The target was a DUF5071 domain-containing protein from Hyphomicrobiales.

Target sequence: MIDVKGLIPRDKHDLDAVTTIQEAGYPAIAPILDELMEWTADGNWPVAHPLARFLSTLGRPIIEPVLRVLRGDDPTFKYFCLVTIVSALPVDVLKALESDLRRLAVNPSRWDKAEGVHEEAEAALLRLRS

Starting minibinder sequence: MKVIEFEYEGEIGRLLANKLPGDTVRVKVRASEKALKEIVEKLEKIKKELGLGDIKVDMKKKSAVMSMPKKKYEEFLKKFKKYVKNLN

Computed backbone of the complex, before any changes:
Amino acid sequence: MIDVKGLIPRDKHDLDAVTTIQEAGYPAIAPILDELMEWTADGNWPVAHPLARFLSTLGRPIIEPVLRVLRGDDPTFKYFCLVTIVSALPVDVLKALESDLRRLAVNPSRWDKAEGVHEEAEAALLRLRS
Amino acid sequence: MKVIEFEYEGEIGRLLANKLPGDTVRVKVRASEKALKEIVEKLEKIKKELGLGDIKVDMKKKSAVMSMPKKKYEEFLKKFKKYVKNLN
């Protein structure tokens, strides 16, 4: 019996945890999906990109966790989510984010704008137009 | 998330603190280029006093970012507020 909470990275350098998460896969890691999203919140952390790449492969299950980030209050997290997860989503999954992407592109907060969140949201919207 | 509006030598700035996993707080300071250059010197002093991690400065975005253990955030903020006028 595997305790999936034990798979959550211990620190920003815990690449072994990321490997174990990838091997366990979805749906096994579904109960900790939001926790795993949080470990991508700083793209400079060694675990962030490999974990984000894995999360971007999950299809529709990643929609709600991504929406919680895009609707949240951390502009830096929004930026990294857009560039490392949303950028890699298939168009059919990306379409579920369209209204939130439009909001971020058209009506960014001052802090979102300073982080370039609006520009990355526009880039994602361009993918939906093709 | 916590936002501190402050004044440094007549210039308005903002400090944004966000909670990250692993009991970590990310602090981002934005101010005019003039004020930020001096604020970074103060942040370096606080970093040394508290044993904090590196400060990442981006003068084009007029920001300085550092992360710290959550347990050190209150003392960090106390020291930072000695250099600026809190407007909240």

All structures and changes in binding described here were computed, not measured.

The first step changed the binder's methionine 1 to histidine, and the modeled complex suggested much looser binding than for the starting design. Met1, in a loop, had rested against the target's Asp73. The histidine variant could not be placed reliably, so its contacts offered no explanation, and the start remained the running best.

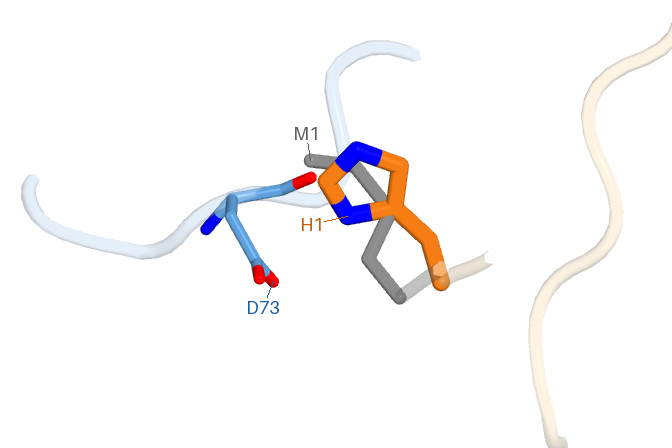
Methionine 1 to histidine near the target's Asp73, with the old side chain in gray, the new one in orange and target residues in blue. Each close-up shows one of several predicted models, with close polar atoms joined by dashes; the text counts only contacts that most of the models share.

Our model estimated that changing asparagine 18 to lysine, in strand 2, diminished binding. Asn18 had hydrogen-bonded to the backbone of the target's Asp73 and lain against Asp74. Lysine formed a salt bridge with Asp74 but gave up the backbone bond, and the binder's Leu16 lost contact with the target's Pro75 and Trp111. The new charge pair apparently did not make up for those losses.

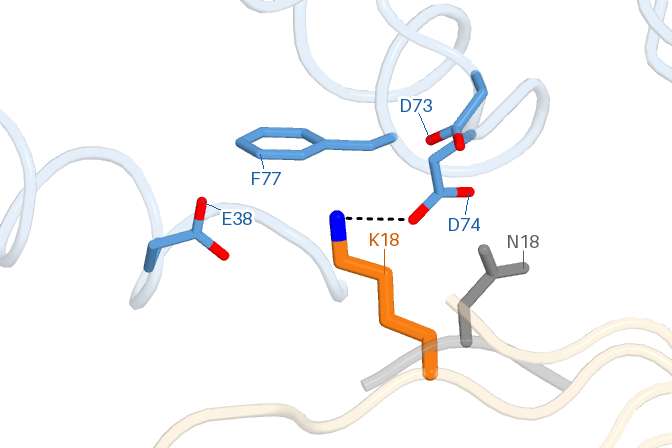
Asparagine 18 to lysine, with the target's Glu38, Asp73, Asp74 and Phe77.

Substituting arginine 26 to phenylalanine, in strand 3, gave a large loss in predicted affinity. Arg26 had formed a salt bridge with the target's Asp74 and packed against Thr76. No dependable binding geometry emerged for the variant, but a neutral ring cannot supply that salt bridge, which may have accounted for the loss.

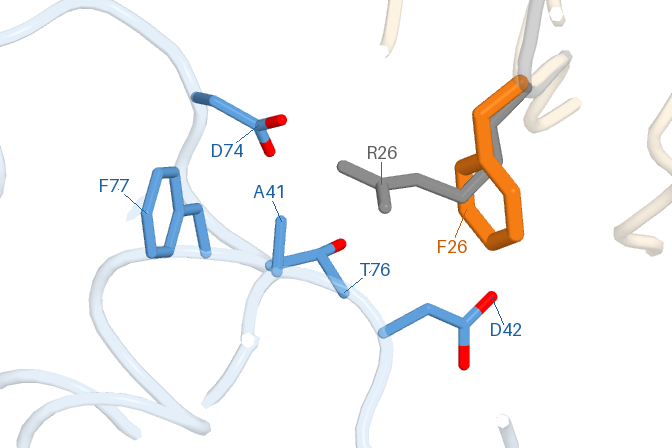
Arginine 26 to phenylalanine, overlaid on the earlier design's pose, with the target's Asp42, Asp74 and Thr76.

With proline 21 to methionine, in strand 2, modeling suggested far looser binding than for the running best. Pro21 had nestled against the target's Glu38, Trp39 and Trp45. The variant's placement was uncertain, though proline's compact ring plausibly suited the tryptophans better than a long, flexible chain did.

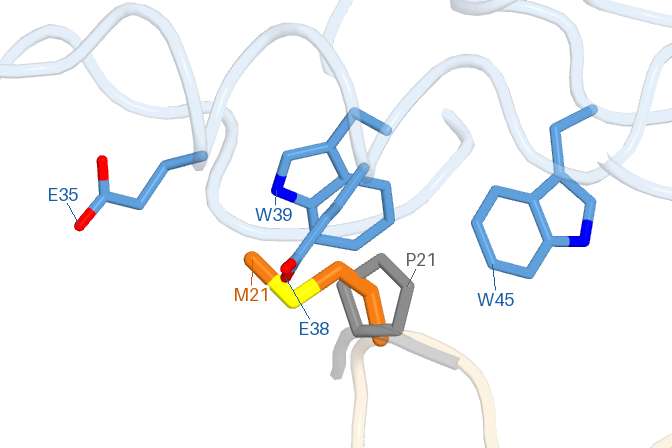
Proline 21 to methionine, with the target's Glu38, Trp39 and Trp45.

The next step, arginine 26 to tryptophan, was estimated to diminish binding sharply. As with phenylalanine, the model found no convincing arrangement of the complex. Neither aromatic residue stood in for arginine, consistent with a need for positive charge beside the target's Asp74.

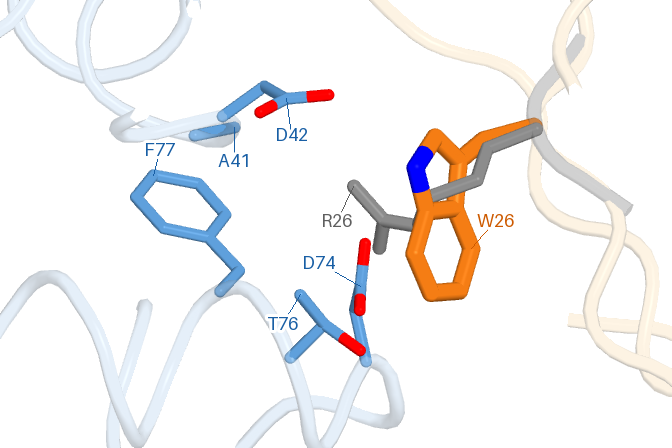
Arginine 26 to tryptophan, overlaid on the earlier design's pose, with the target's Asp74, Thr76 and Phe77.

Changing methionine 1 to tryptophan led to a large predicted affinity loss. The variant could not be positioned with confidence, leaving the fate of the contact with the target's Asp73 unknown. Both rings tried here fared poorly, perhaps because the site favored a slender, flexible side chain. The starting design was still the running best.

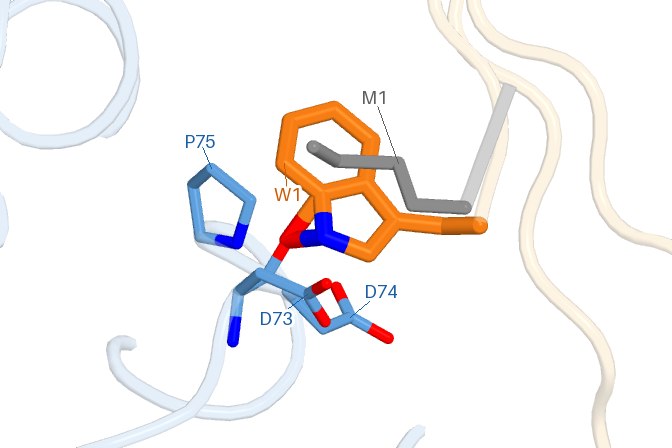
Methionine 1 to tryptophan, with the target's Asp73, Asp74 and Pro75.

The modeled complex suggested that lysine 56 to phenylalanine, in strand 4, tightened binding greatly. Lysine had only grazed the target's Asn44, whereas phenylalanine packed against it, probably offering the amide a broader, firmer surface. Elsewhere, the binder's Met1 gained a backbone hydrogen bond to the target's Asp73 and a contact with Pro75, and the binder's Lys61 gained a hydrogen bond to the backbone of the target's Glu115. Phe56 was carried forward.

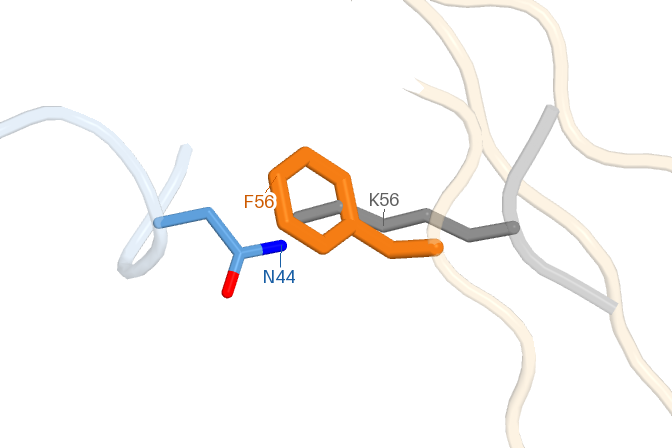
Lysine 56 to phenylalanine, with the target's Asn44.

Our model estimated that changing phenylalanine 56 to asparagine strongly diminished binding. The shorter, polar side chain kept no lasting contact with the target, and the bond from the binder's Lys61 to the target's Glu115 backbone disappeared. This supported the idea that a ring against Asn44 helped seat the wider interface, and Phe56 stayed.

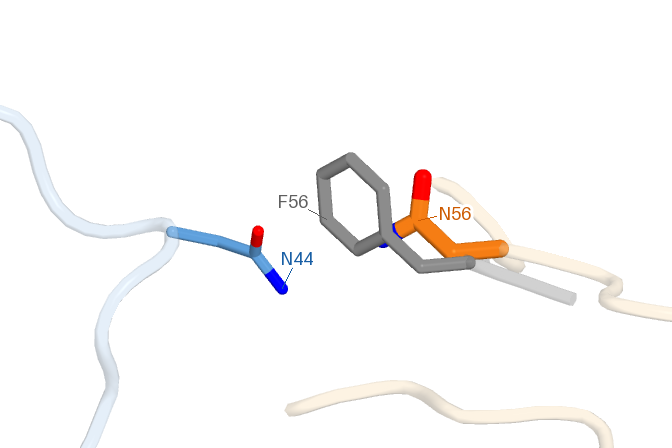
Phenylalanine 56 to asparagine, with the target's Asn44.

The loop substitution lysine 61 to histidine brought a loss in predicted affinity. Lys61 had held the target's Glu115 through both a salt bridge and the backbone hydrogen bond. Histidine made no persistent contact, presumably because it is shorter and mostly neutral. Gains elsewhere, including a hydrogen bond from the binder's Ser67 to the target's Trp45, did not appear to compensate.

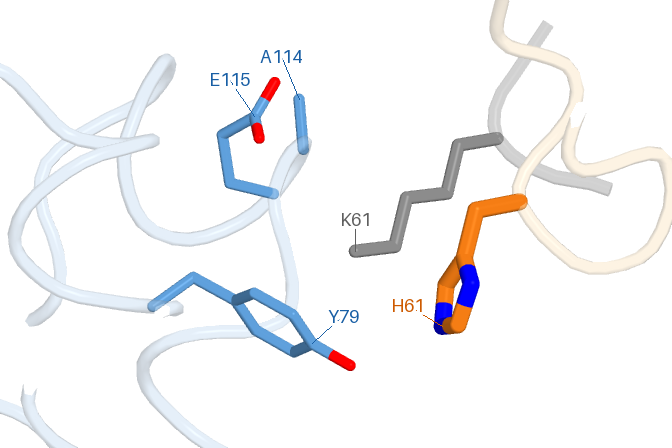
Lysine 61 to histidine, with the target's Tyr79, Ala114 and Glu115.

For lysine 28 to valine, in strand 3, the modeled complex suggested essentially unchanged binding. Lys28 had hydrogen-bonded to the target's Thr76 and paired with Glu115, while valine merely brushed Thr76. New packing by the binder's Arg30 and Lys61, against the target's Glu115 and Tyr79 respectively, may have offset the difference. The running best kept Lys28.

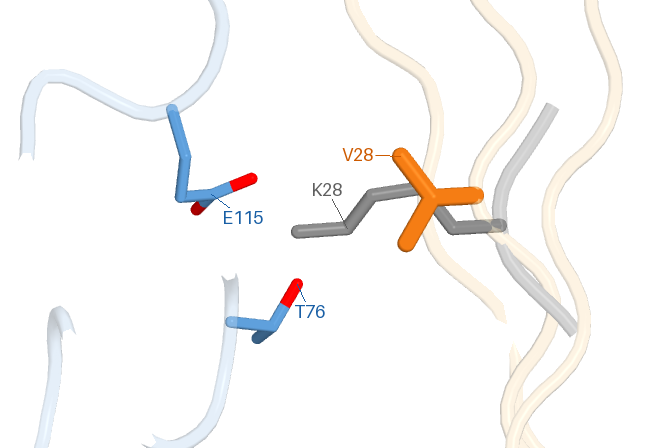
Lysine 28 to valine, with the target's Thr76 and Glu115.

By our model's estimate, arginine 14 to histidine, in strand 2, boosted binding substantially. Arg14 had lain against the target's Trp111, but its positive charge sat close to the target's Arg110. Histidine preserved the tryptophan contact and likely relieved the repulsion, while the binder's Arg30 also settled against Trp111. His14 joined Phe56 in the running best.

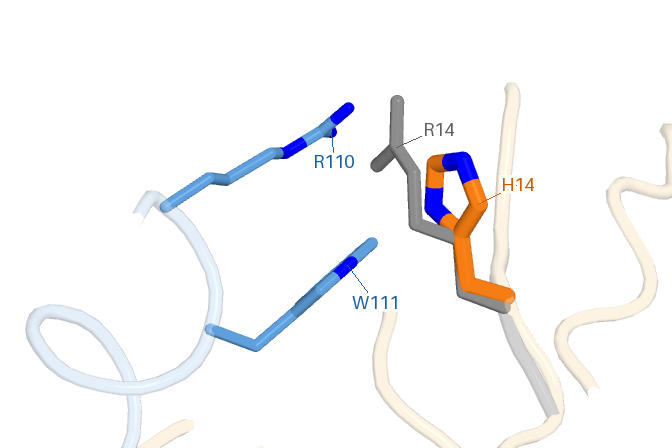
Arginine 14 to histidine, with the target's Arg110 and Trp111.

Substituting arginine 30 to tryptophan, in strand 3, lowered predicted affinity. Tryptophan touched the target's Trp111, Ala114 and Glu115, but lacked arginine's salt bridge to Glu115 and its hydrogen bond to the Ala114 backbone. The binder's Leu16 also traded the target's Trp111 for Pro75, and the binder's Lys28 lost its hydrogen bond to Thr76. Bulk seemed a poor exchange for these polar contacts, and Arg30 stayed.

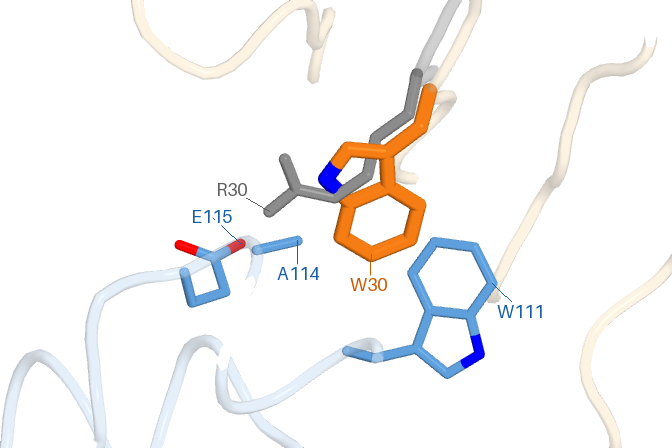
Arginine 30 to tryptophan, with the target's Trp111, Ala114 and Glu115.

Modeling suggested that threonine 24 to histidine, in strand 3, tightened binding relative to the running best. Both residues lay against the target's Trp45, though histidine's flat ring may have matched the indole better. The binder's Leu20 gained contacts with the target's Ala41 and Asp42, and the binder's Ser67 switched its hydrogen bond from Asp42 to Trp45. Although Arg30 lost its bond to the target's Ala114 backbone, His24 was carried forward.

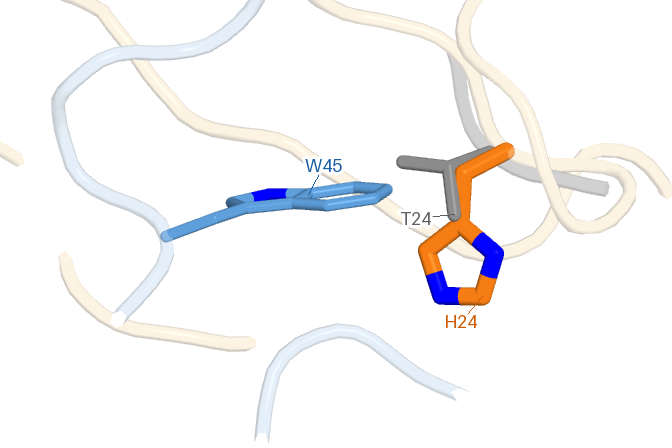
Threonine 24 to histidine, with the target's Trp45.

Our model estimated that arginine 26 to isoleucine greatly diminished binding. In the running best, Arg26 had bonded to the backbone of the target's Ala41 as well as engaging Asp74 and Thr76. Isoleucine touched only the target's Asp42, and the binder's Met1 and Asn18 both lost their hydrogen bonds to the target's Asp73. Together with the aromatic substitutions, this implied that hydrophobic packing could not replace arginine's charge and hydrogen bonding.

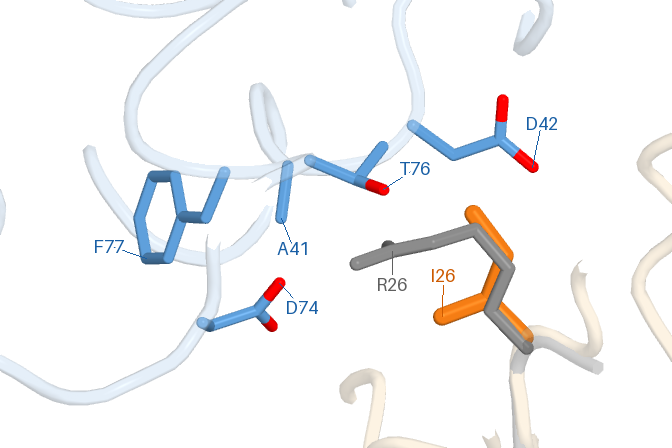
Arginine 26 to isoleucine, with the target's Ala41, Asp42, Asp74 and Thr76.

Changing histidine 24 to valine produced a predicted affinity loss. Valine still touched the target's Trp45, but the binder's Leu20 came away from the target's Ala41 and Asp42, and Asn18 lost its bond to the target's Asp73 backbone. Valine and threonine share a small, branched shape, and both trailed histidine, suggesting that the ring helped position its neighbors.

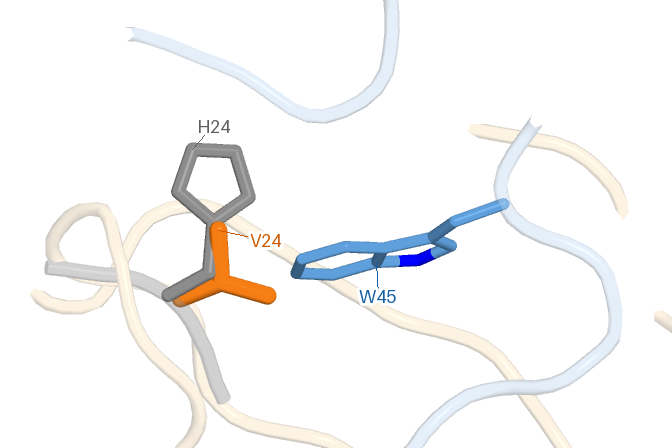
Histidine 24 to valine, with the target's Trp45.

The modeled complex suggested that serine 67 to arginine, in strand 5, loosened binding. Ser67 had touched and hydrogen-bonded to the target's Trp45. Arginine instead reached the target's Asp42 and Asn44, forming a salt bridge with the aspartate, and may have crowded the binder's Phe56, which lost its contact with Asn44. The binder also lost Asn18's bond to the target's Asp73 and Lys28's packing against Glu115, and Ser67 was retained.

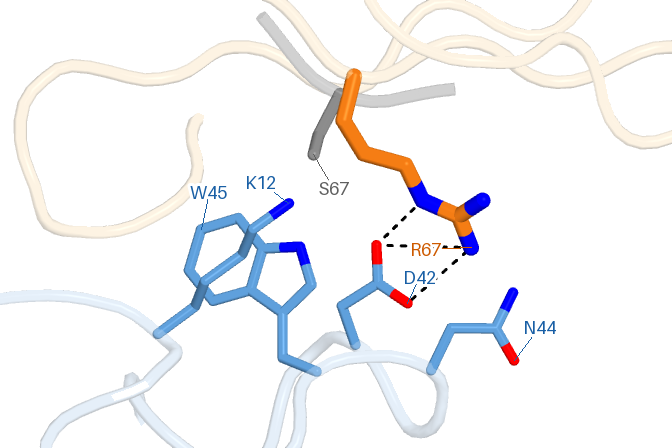
Serine 67 to arginine, with the target's Asp42, Asn44 and Trp45.

The best design overall combined lysine 56 to phenylalanine, arginine 14 to histidine and threonine 24 to histidine. Its interface was modeled with confidence, and its predicted binding was far stronger than that of the start.

Final sequence: MKVIEFEYEGEIGHLLANKLPGDHVRVKVRASEKALKEIVEKLEKIKKELGLGDIFVDMKKKSAVMSMPKKKYEEFLKKFKKYVKNLN

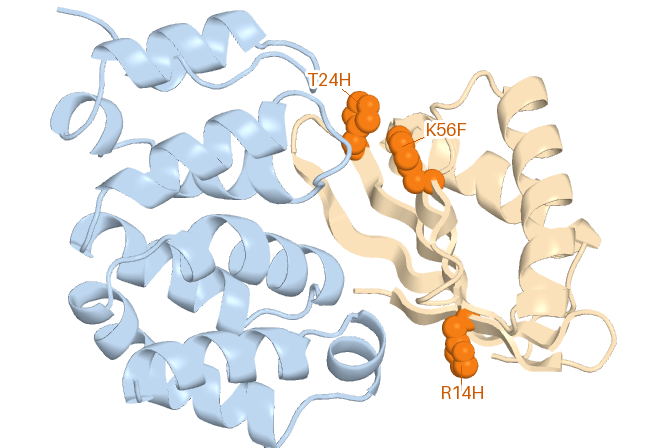
The final complex, with the target in pale blue, the binder in pale orange and the side chains that differ from the start as orange spheres.

Against this target, the predictions favored rings at three binder positions: phenylalanine at 56 against the target's Asn44, histidine at 24 against Trp45, and a largely neutral histidine at 14 against Trp111. They favored long, positive side chains facing the target's acidic residues, above all Arg26 at Asp74, along with Arg30 and Lys61 at Glu115, whereas the binder's Lys28 tolerated valine. They also favored keeping the binder's flexible Met1 and hydrogen-bonding Asn18 at the target's Asp73, and its compact Pro21 and small, polar Ser67 at the target's Trp45. They disfavored positive charge beside the target's Arg110, hydrophobic replacements for the binder's Arg26 or Arg30, rings at position 1, and new salt bridges made at the expense of existing hydrogen bonds and packing.